# Exploring a minibinder for the small subunit of nitrite reductase

The surface this binder covers combines a largely nonpolar stretch of strands with neighboring loops and short helical segments that carry two arginines. It belongs to the nitrite reductase (NADH) small subunit from Actinomycetes.

Target sequence: MTTTPEATIVRERAGRPAARWFDICSYAGLTPERGACAMVEGTQVAIFRTFDGRLYALSNLDPFSGAYVLSRGILGTRDEAPTVASPMYKQVFDLRTGACLDDPRVALPTFPVRRSGDRVEVALTDEHRQ

Starting 72-residue minibinder: MKLIDVRKLEEKVFLVILEYDGIEYEAKVKVMDNGFPDPPAVYSKEPKIVFMPAEFQDQLFDLLGKIDFSKV

Predicted structure:
């Protein structure tokens, strides 16, 4: 490897789960403002490319409905936070943090996501990869 | 996207097997009391990472909506 590895396993000493990056899709394969999803090692991840080209990844499982539908949500903005509204019951989630803006007791898992060249990669820990 | 098979696993739960662009996928679909399928997790054997852009999802939910699960 003369540059950055295509996939990186991040290991820490005891008490933290290891993280691994997975190659998901081309960056061009994400339509701005229309969510996609991916099944990665047993976890279904919603992936969003906002109009400004930034990437976000959340669990695709809507905790209010129990359905795998966040990737079909409507993107928006609330108080400068980028958001997605679930199509089922319209709860709004912060794309950066996963927090439900309508019910502070609820949050979705978020996942690191990056553009590496022309590829989109998502990081999962061993706990996410069940 | 093409439906390959539908099998009942248990009450209100079905295994749906479908094909898209030469790849076979499976999904465990829960059918709600109103008869509509809940959007499922989707898997394949290869590739192990399943990418589902908006077009895939549109075709998937259209396909699932056309299945008469009462006849399975």
């Amino acid at each position: 490897m003369t540059t950055t590895p295509e996939a990186t396993i991040v290991r820490e000493r005891a008490g933290r789960p290891a993280a691994r990056w997975f190659d998901i899709c081309s960056y061009a394969g994400l339509t701005p403002e229309r969510g996609a999803c991916a099944m990665v090692e047993g976890t279904q991840v919603a992936i969003f490319r906002t109009f400004d080209g930034r990437l976000y990844a959340l669990s695709n499982l809507d905790p209010f409905s129990g359905a795998y539908v966040l990737s079909r949500g409507i993107l928006g903005t609330r108080d400068e936070a980028p958001t997605v509204a679930s199509p089922m019951y319209k709860q709004v989630f912060d794309l950066r943090t996963g927090a439900c803006l309508d019910d502070p007791r609820v949050a979705l898992p978020t996942f690191p996501v990056r553009r590496s060249g022309d590829r989109v990669e998502v990081a999962l820990t061993d706990e996410h990869r069940q | 996207m093409k439906l390959i098979d539908v099998r009942k696993l248990e009450e209100k739960v079905f295994l749906v097997i479908l094909e898209y662009d030469g790849i076979e996928y499976e999904a465990k679909v829960k059918v709600m009391d109103n008869g509509f399928p809940d959007p499922p997790a989707v898997y394949s054997k290869e590739p192990k990472i399943v990418f589902m852009p908006a077009e895939f999802q549109d075709q998937l939910f259209d396909l699932l909506g056309k299945i008469d699960f009462s006849k399975v």

All structures and outcomes here come from computation, not from experiment. Each variant makes substitutions in the parent sequence, meaning the best binder design up to that point.

## Pro39 to Lys, Ala54 to Val and Gln57 to Leu

Could these substitutions boost affinity for the target? No, they are predicted to reduce binding. Lys39 loses proline's backbone hydrogen bond with target Tyr68, and Leu57 cannot replace glutamine's bonds to target Gly35 and Ser71. Added packing, including Val54 against target Thr31, apparently fails to compensate.

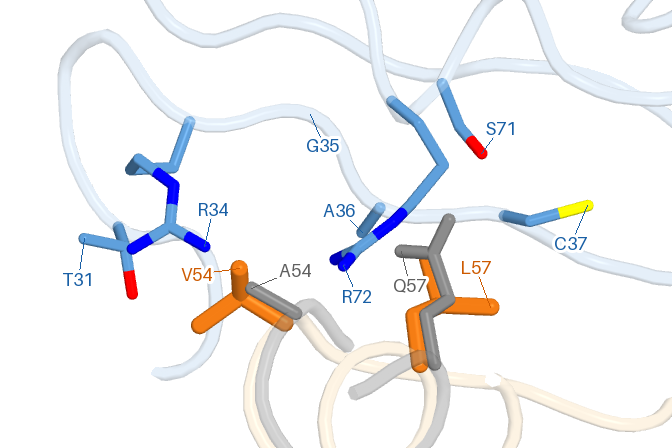
Gln57 to Leu and Ala54 to Val, with old side chains gray, new ones orange, and target residues including Arg34, Gly35 and Ser71 blue. The close-ups each come from a single predicted structure, whose polar contacts are dashed; the text counts only contacts that most of the models share.

## Phe51 to Trp

Does the Trp51 variant outperform the parent sequence? Yes, it is predicted to bind better, and it becomes the parent. The larger ring keeps target Ile24, Cys25, Leu30 and Ala36 and also reaches Cys37, perhaps covering this nonpolar patch more fully.

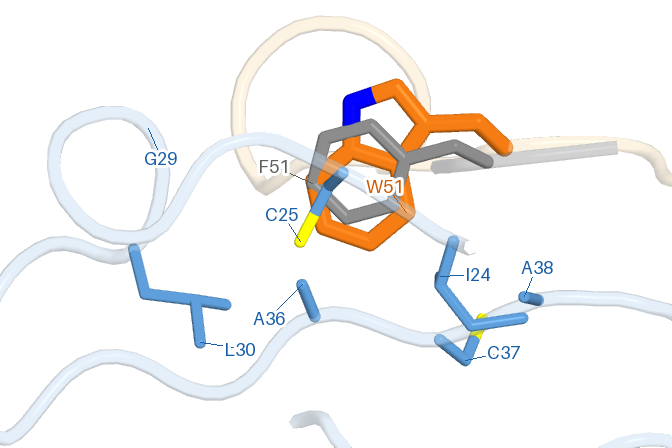
Phe51 to Trp among target Ile24, Cys25, Leu30, Ala36 and Cys37.

## Pro53 to Ser

Is binding better after Pro53 to Ser, or not? It is predicted to be worse. Both residues only graze target Ala36, but binder Gln57 loses its contact with target Cys37. Proline's rigidity may help position the helix that follows.

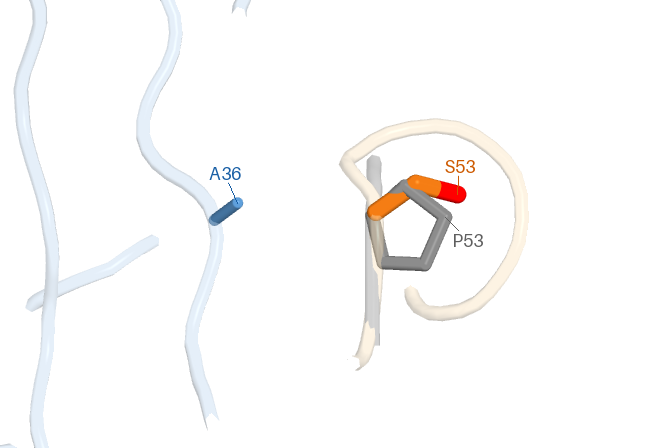
Pro53 to Ser beside target Ala36.

## Val42 to Ala

Could Val42 to Ala strengthen binding? No, it is expected to weaken binding greatly. The backbone hydrogen bond from this position to target Gln44 disappears, and binder Pro39 and Ala41 lose their contacts with target Tyr68. Branched valine suits strands and may keep this one in shape.

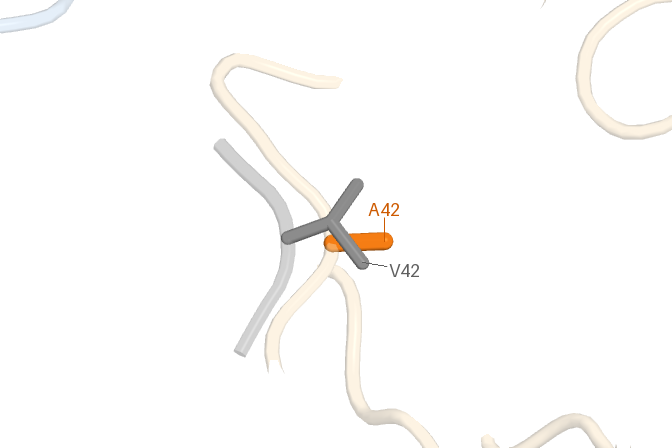
Val42 to Ala, with the old binder superimposed on the new pose.

## Met52 to Asn

Does the Asn52 variant outperform its parent? No, it is predicted to fall far short. Methionine lies against target Cys37, Ala38, Met39 and Gln44, whereas the variant has no reliable placement. Short, polar asparagine probably suits this mostly nonpolar strip poorly.

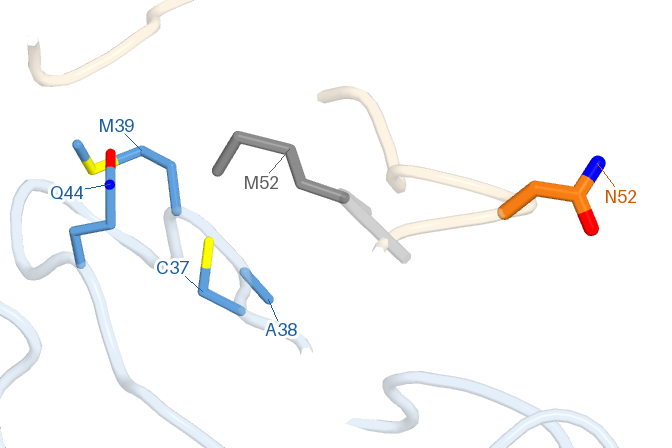
Met52 to Asn, overlaid on the parent's pose near target Cys37, Ala38, Met39 and Gln44.

## Asp38 to Glu

Is binding better after Asp38 to Glu? Not better, but about unchanged in the prediction, so Asp38 stays. Either acid rests against target Ala67, and the extra length finds no new partner.

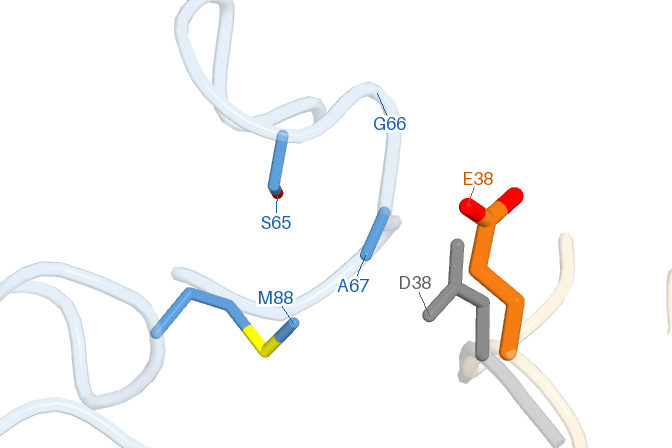
Asp38 to Glu near target Ser65, Gly66, Ala67 and Met88.

## Phe61 to Tyr

Could Phe61 to Tyr boost affinity? Yes, it is predicted to do so, and Tyr61 is carried forward. Phenylalanine has no consistent contact in the parent, while tyrosine lies against target Arg72, a good partner for an aromatic ring. Contacts along binder residues 36 to 41 also rearrange, so the gain may not be purely local.

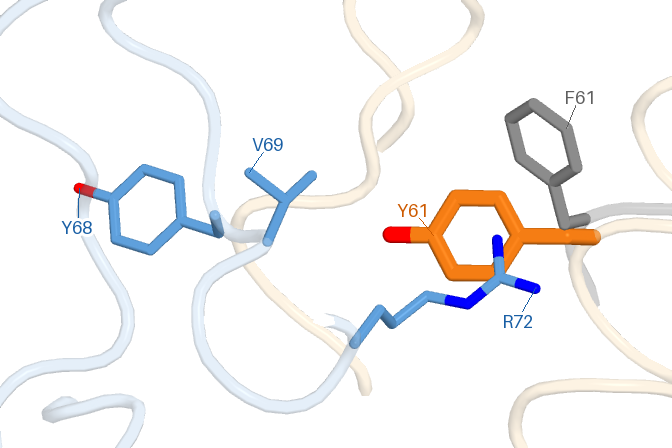
Phe61 to Tyr near target Tyr68, Val69 and Arg72.

## Val42 to Leu, Ile49 to Val and Tyr61 to Gln

Does this variant bind better than the parent sequence? No, it is predicted to underperform severely. In the parent, Ile49 touches target Phe22 and Ile24, Tyr61 meets target Arg72, and Val42 brushes target Met39. The variant yields no dependable complex, and the three effects cannot be separated.

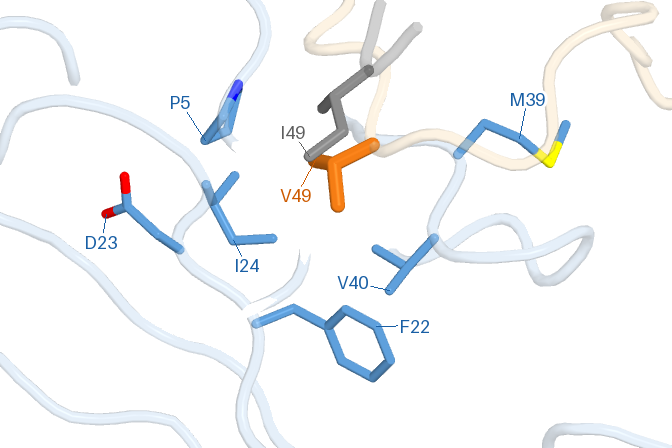
Ile49 to Val near target Phe22, Ile24 and Met39.

## Met32 to Trp, Val42 to Leu and Asp58 to Pro

Is binding better after these substitutions, or not? It is expected to be far worse, and the binder's placement becomes uncertain. Proline cannot form Asp58's salt bridges with target Arg34 and Arg72, and it may distort the helix. Extra bulk at position 32, beside target Ala67, or at position 42 could also contribute.

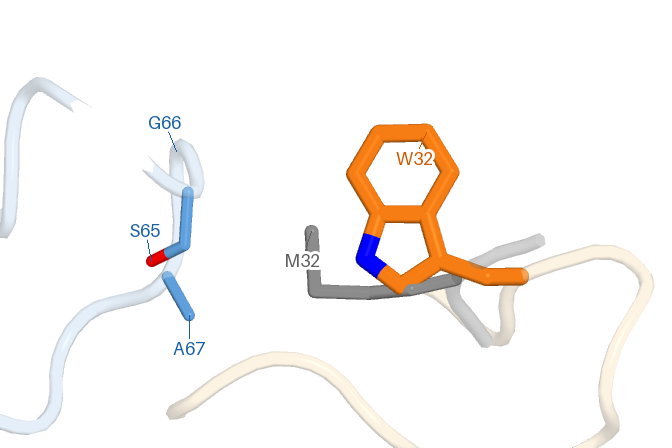
Met32 to Trp, overlaid on the parent's pose near target Ser65, Gly66 and Ala67.

## Met52 to Trp

Could Met52 to Trp tighten binding? No, it is predicted to reduce binding sharply. Tryptophan keeps methionine's contacts and adds target Gln44, but its neighbors shift. Binder Val50 stops packing against target Met39, and Trp51 trades target Leu30 and Cys37 for Gly29 and Ala38. The ring may be too bulky for these paired strands.

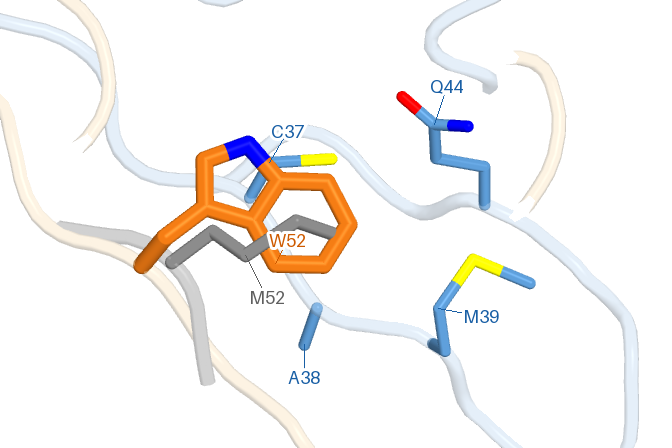
Met52 to Trp against target Cys37, Ala38, Met39 and Gln44.

## Pro40 to Phe, Pro47 to Leu and Trp51 to Phe

Does this variant outperform the parent sequence? Yes, its modelled binding is better, and all three substitutions are kept. Phe40 retains proline's contacts with target Gln44 and Tyr68, position 47 still has no regular partner, and Phe51 gives up target Cys37. Elsewhere, binder Phe36 gains target Ala67 and Met88, and binder Gln57 gains target Arg72. The benefit may therefore be indirect, and no single substitution can claim it.

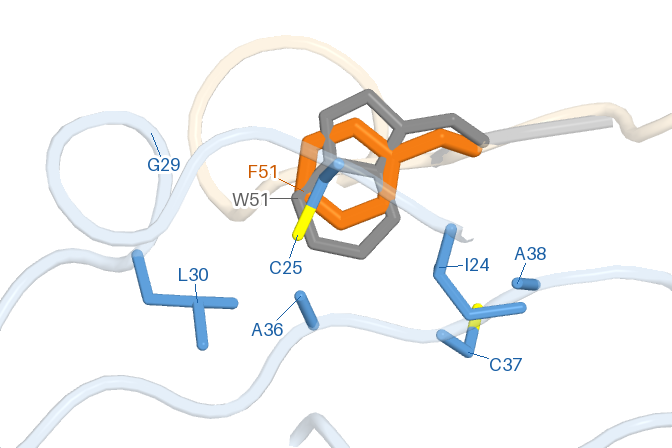
Trp51 to Phe among target Ile24, Cys25, Leu30, Ala36 and Cys37.

## Gln57 to Tyr

Is binding better after Gln57 to Tyr? No, it is computed to be worse. Tyrosine gains a hydrogen bond to target Gln44 but loses those to the target's Gly35 backbone and Ser71. Binder Asp58 also loses its salt bridge with target Arg72, suggesting that slimmer glutamine fits this polar network better.

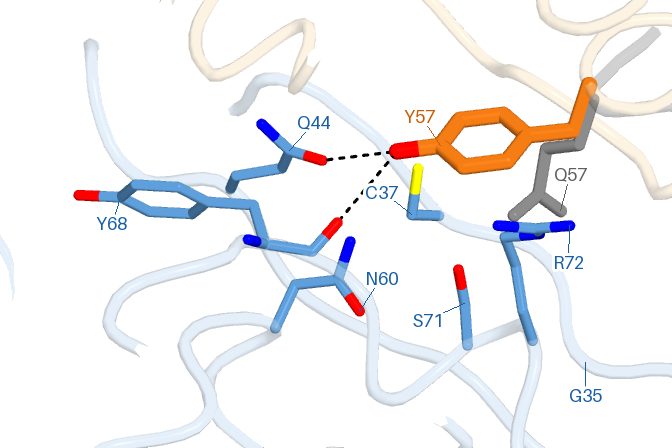
Gln57 to Tyr near target Gly35, Gln44, Ser71 and Arg72.

## Phe36 to Tyr, Ile49 to Leu and Met52 to Arg

Could this combination raise affinity? No, it is expected to lower it. Tyr36 and Arg52 form hydrogen bonds to target Arg72 and Gln44, respectively, but the three positions shed packing against target Ala67, Phe22, Ala38 and Met39. The new polar contacts apparently do not repay those losses.

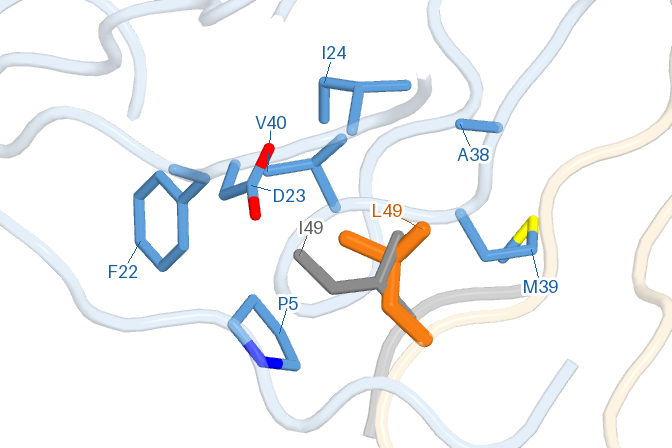
Ile49 to Leu near target Phe22, Ile24 and Met39.

## Asp58 to Glu

Does the Glu58 variant outperform its parent? No, they are predicted to perform alike, and Asp58 stays. Glutamate keeps the salt bridge with target Arg34 but not Arg72, so one bridge may suffice.

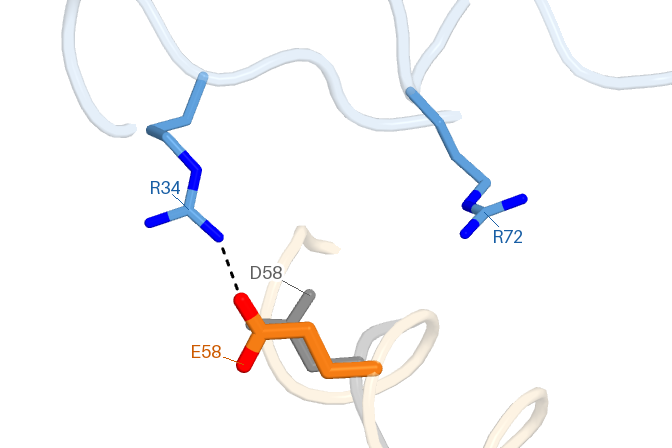
Asp58 to Glu beside target Arg34 and Arg72.

## Tyr43 to Lys, Lys48 to Arg and Met52 to Thr

Is binding better after these changes, or not? It is predicted to be worse. Lys43 loses tyrosine's contact with target Met39, and Arg48 only skims target Glu6. Thr52 hydrogen-bonds to the backbone of target Cys37 but lacks methionine's packing. Lost nonpolar contact is a plausible cause.

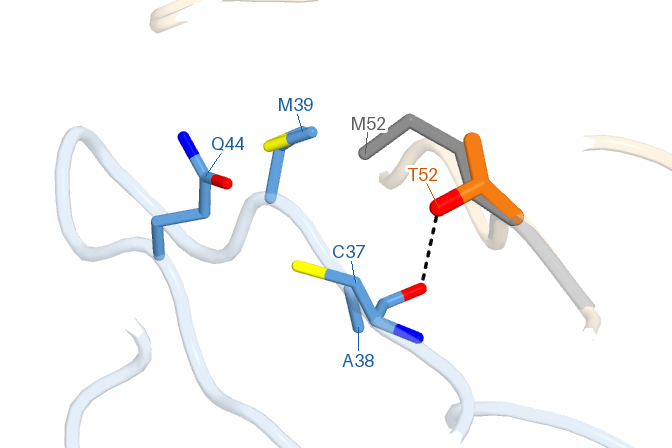
Met52 to Thr near target Cys37, Ala38, Met39 and Gln44.

## Tyr61 to Phe

Could Tyr61 to Phe boost affinity? No, computed binding stays about level, and Tyr61 remains. Both rings now meet target Arg72, which suggests that tyrosine's earlier advantage depends on the surrounding sequence and that its hydroxyl is dispensable here.

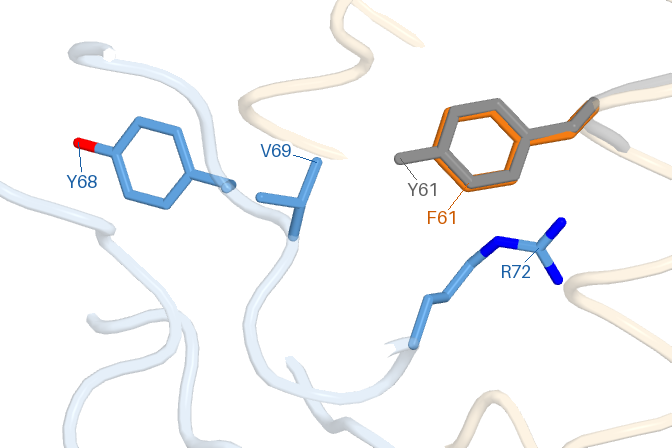
Tyr61 to Phe near target Tyr68, Val69 and Arg72.

## Phe36 to His, Val42 to Asp and Tyr43 to Phe

Does this variant outperform the parent sequence? No, it is predicted to underperform by a wide margin. His36 keeps target Met88 but loses Ala67 and Val69, while Phe43 still rests on target Met39. Asp42, like valine, hardly reaches the target, though it may unsettle the binder's strand.

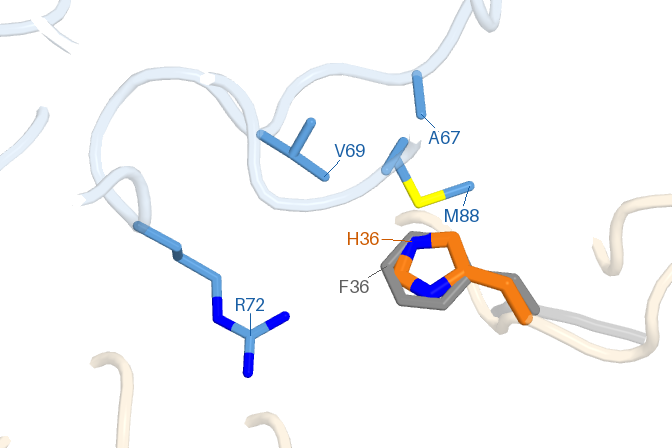
Phe36 to His near target Ala67, Val69, Arg72 and Met88.

## The resulting design and the target's preferences

The best design carries Pro40 to Phe, Pro47 to Leu and Phe61 to Tyr, with position 51 back at phenylalanine. It is predicted to bind far better than the starting design, with a confidently modelled interface.

Final sequence: MKLIDVRKLEEKVFLVILEYDGIEYEAKVKVMDNGFPDPFAVYSKELKIVFMPAEFQDQLYDLLGKIDFSKV

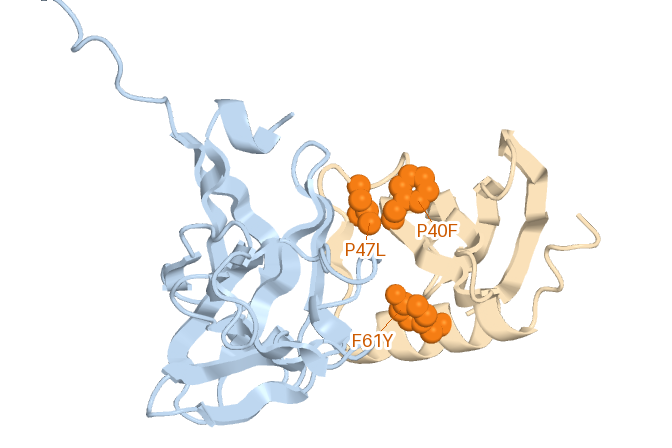
The final complex, with the target pale blue, the binder pale orange and side chains that differ from the start as orange spheres.

The predictions favor a binder strand whose Val50 and Met52 pair through the backbone with target Met39 and Cys37. Position 52 does best with flexible, nonpolar methionine, and position 51 with an aromatic ring on the patch around target Ile24. Binder Phe36, Tyr43 and Ile49 extend the nonpolar cover, and Phe40 meets target Tyr68.

On the binder's helix, the predictions favor Gln57 for hydrogen bonds to target Gly35 and Ser71, either acid at position 58 facing target Arg34, and an aromatic ring at position 61 against target Arg72.

They argue against short polar or very bulky residues at position 52, and against serine in place of Pro53. They also favor keeping Val42: it scarcely contacts the target in the final design, yet every variant that replaces it, alone or in combination, fares far worse.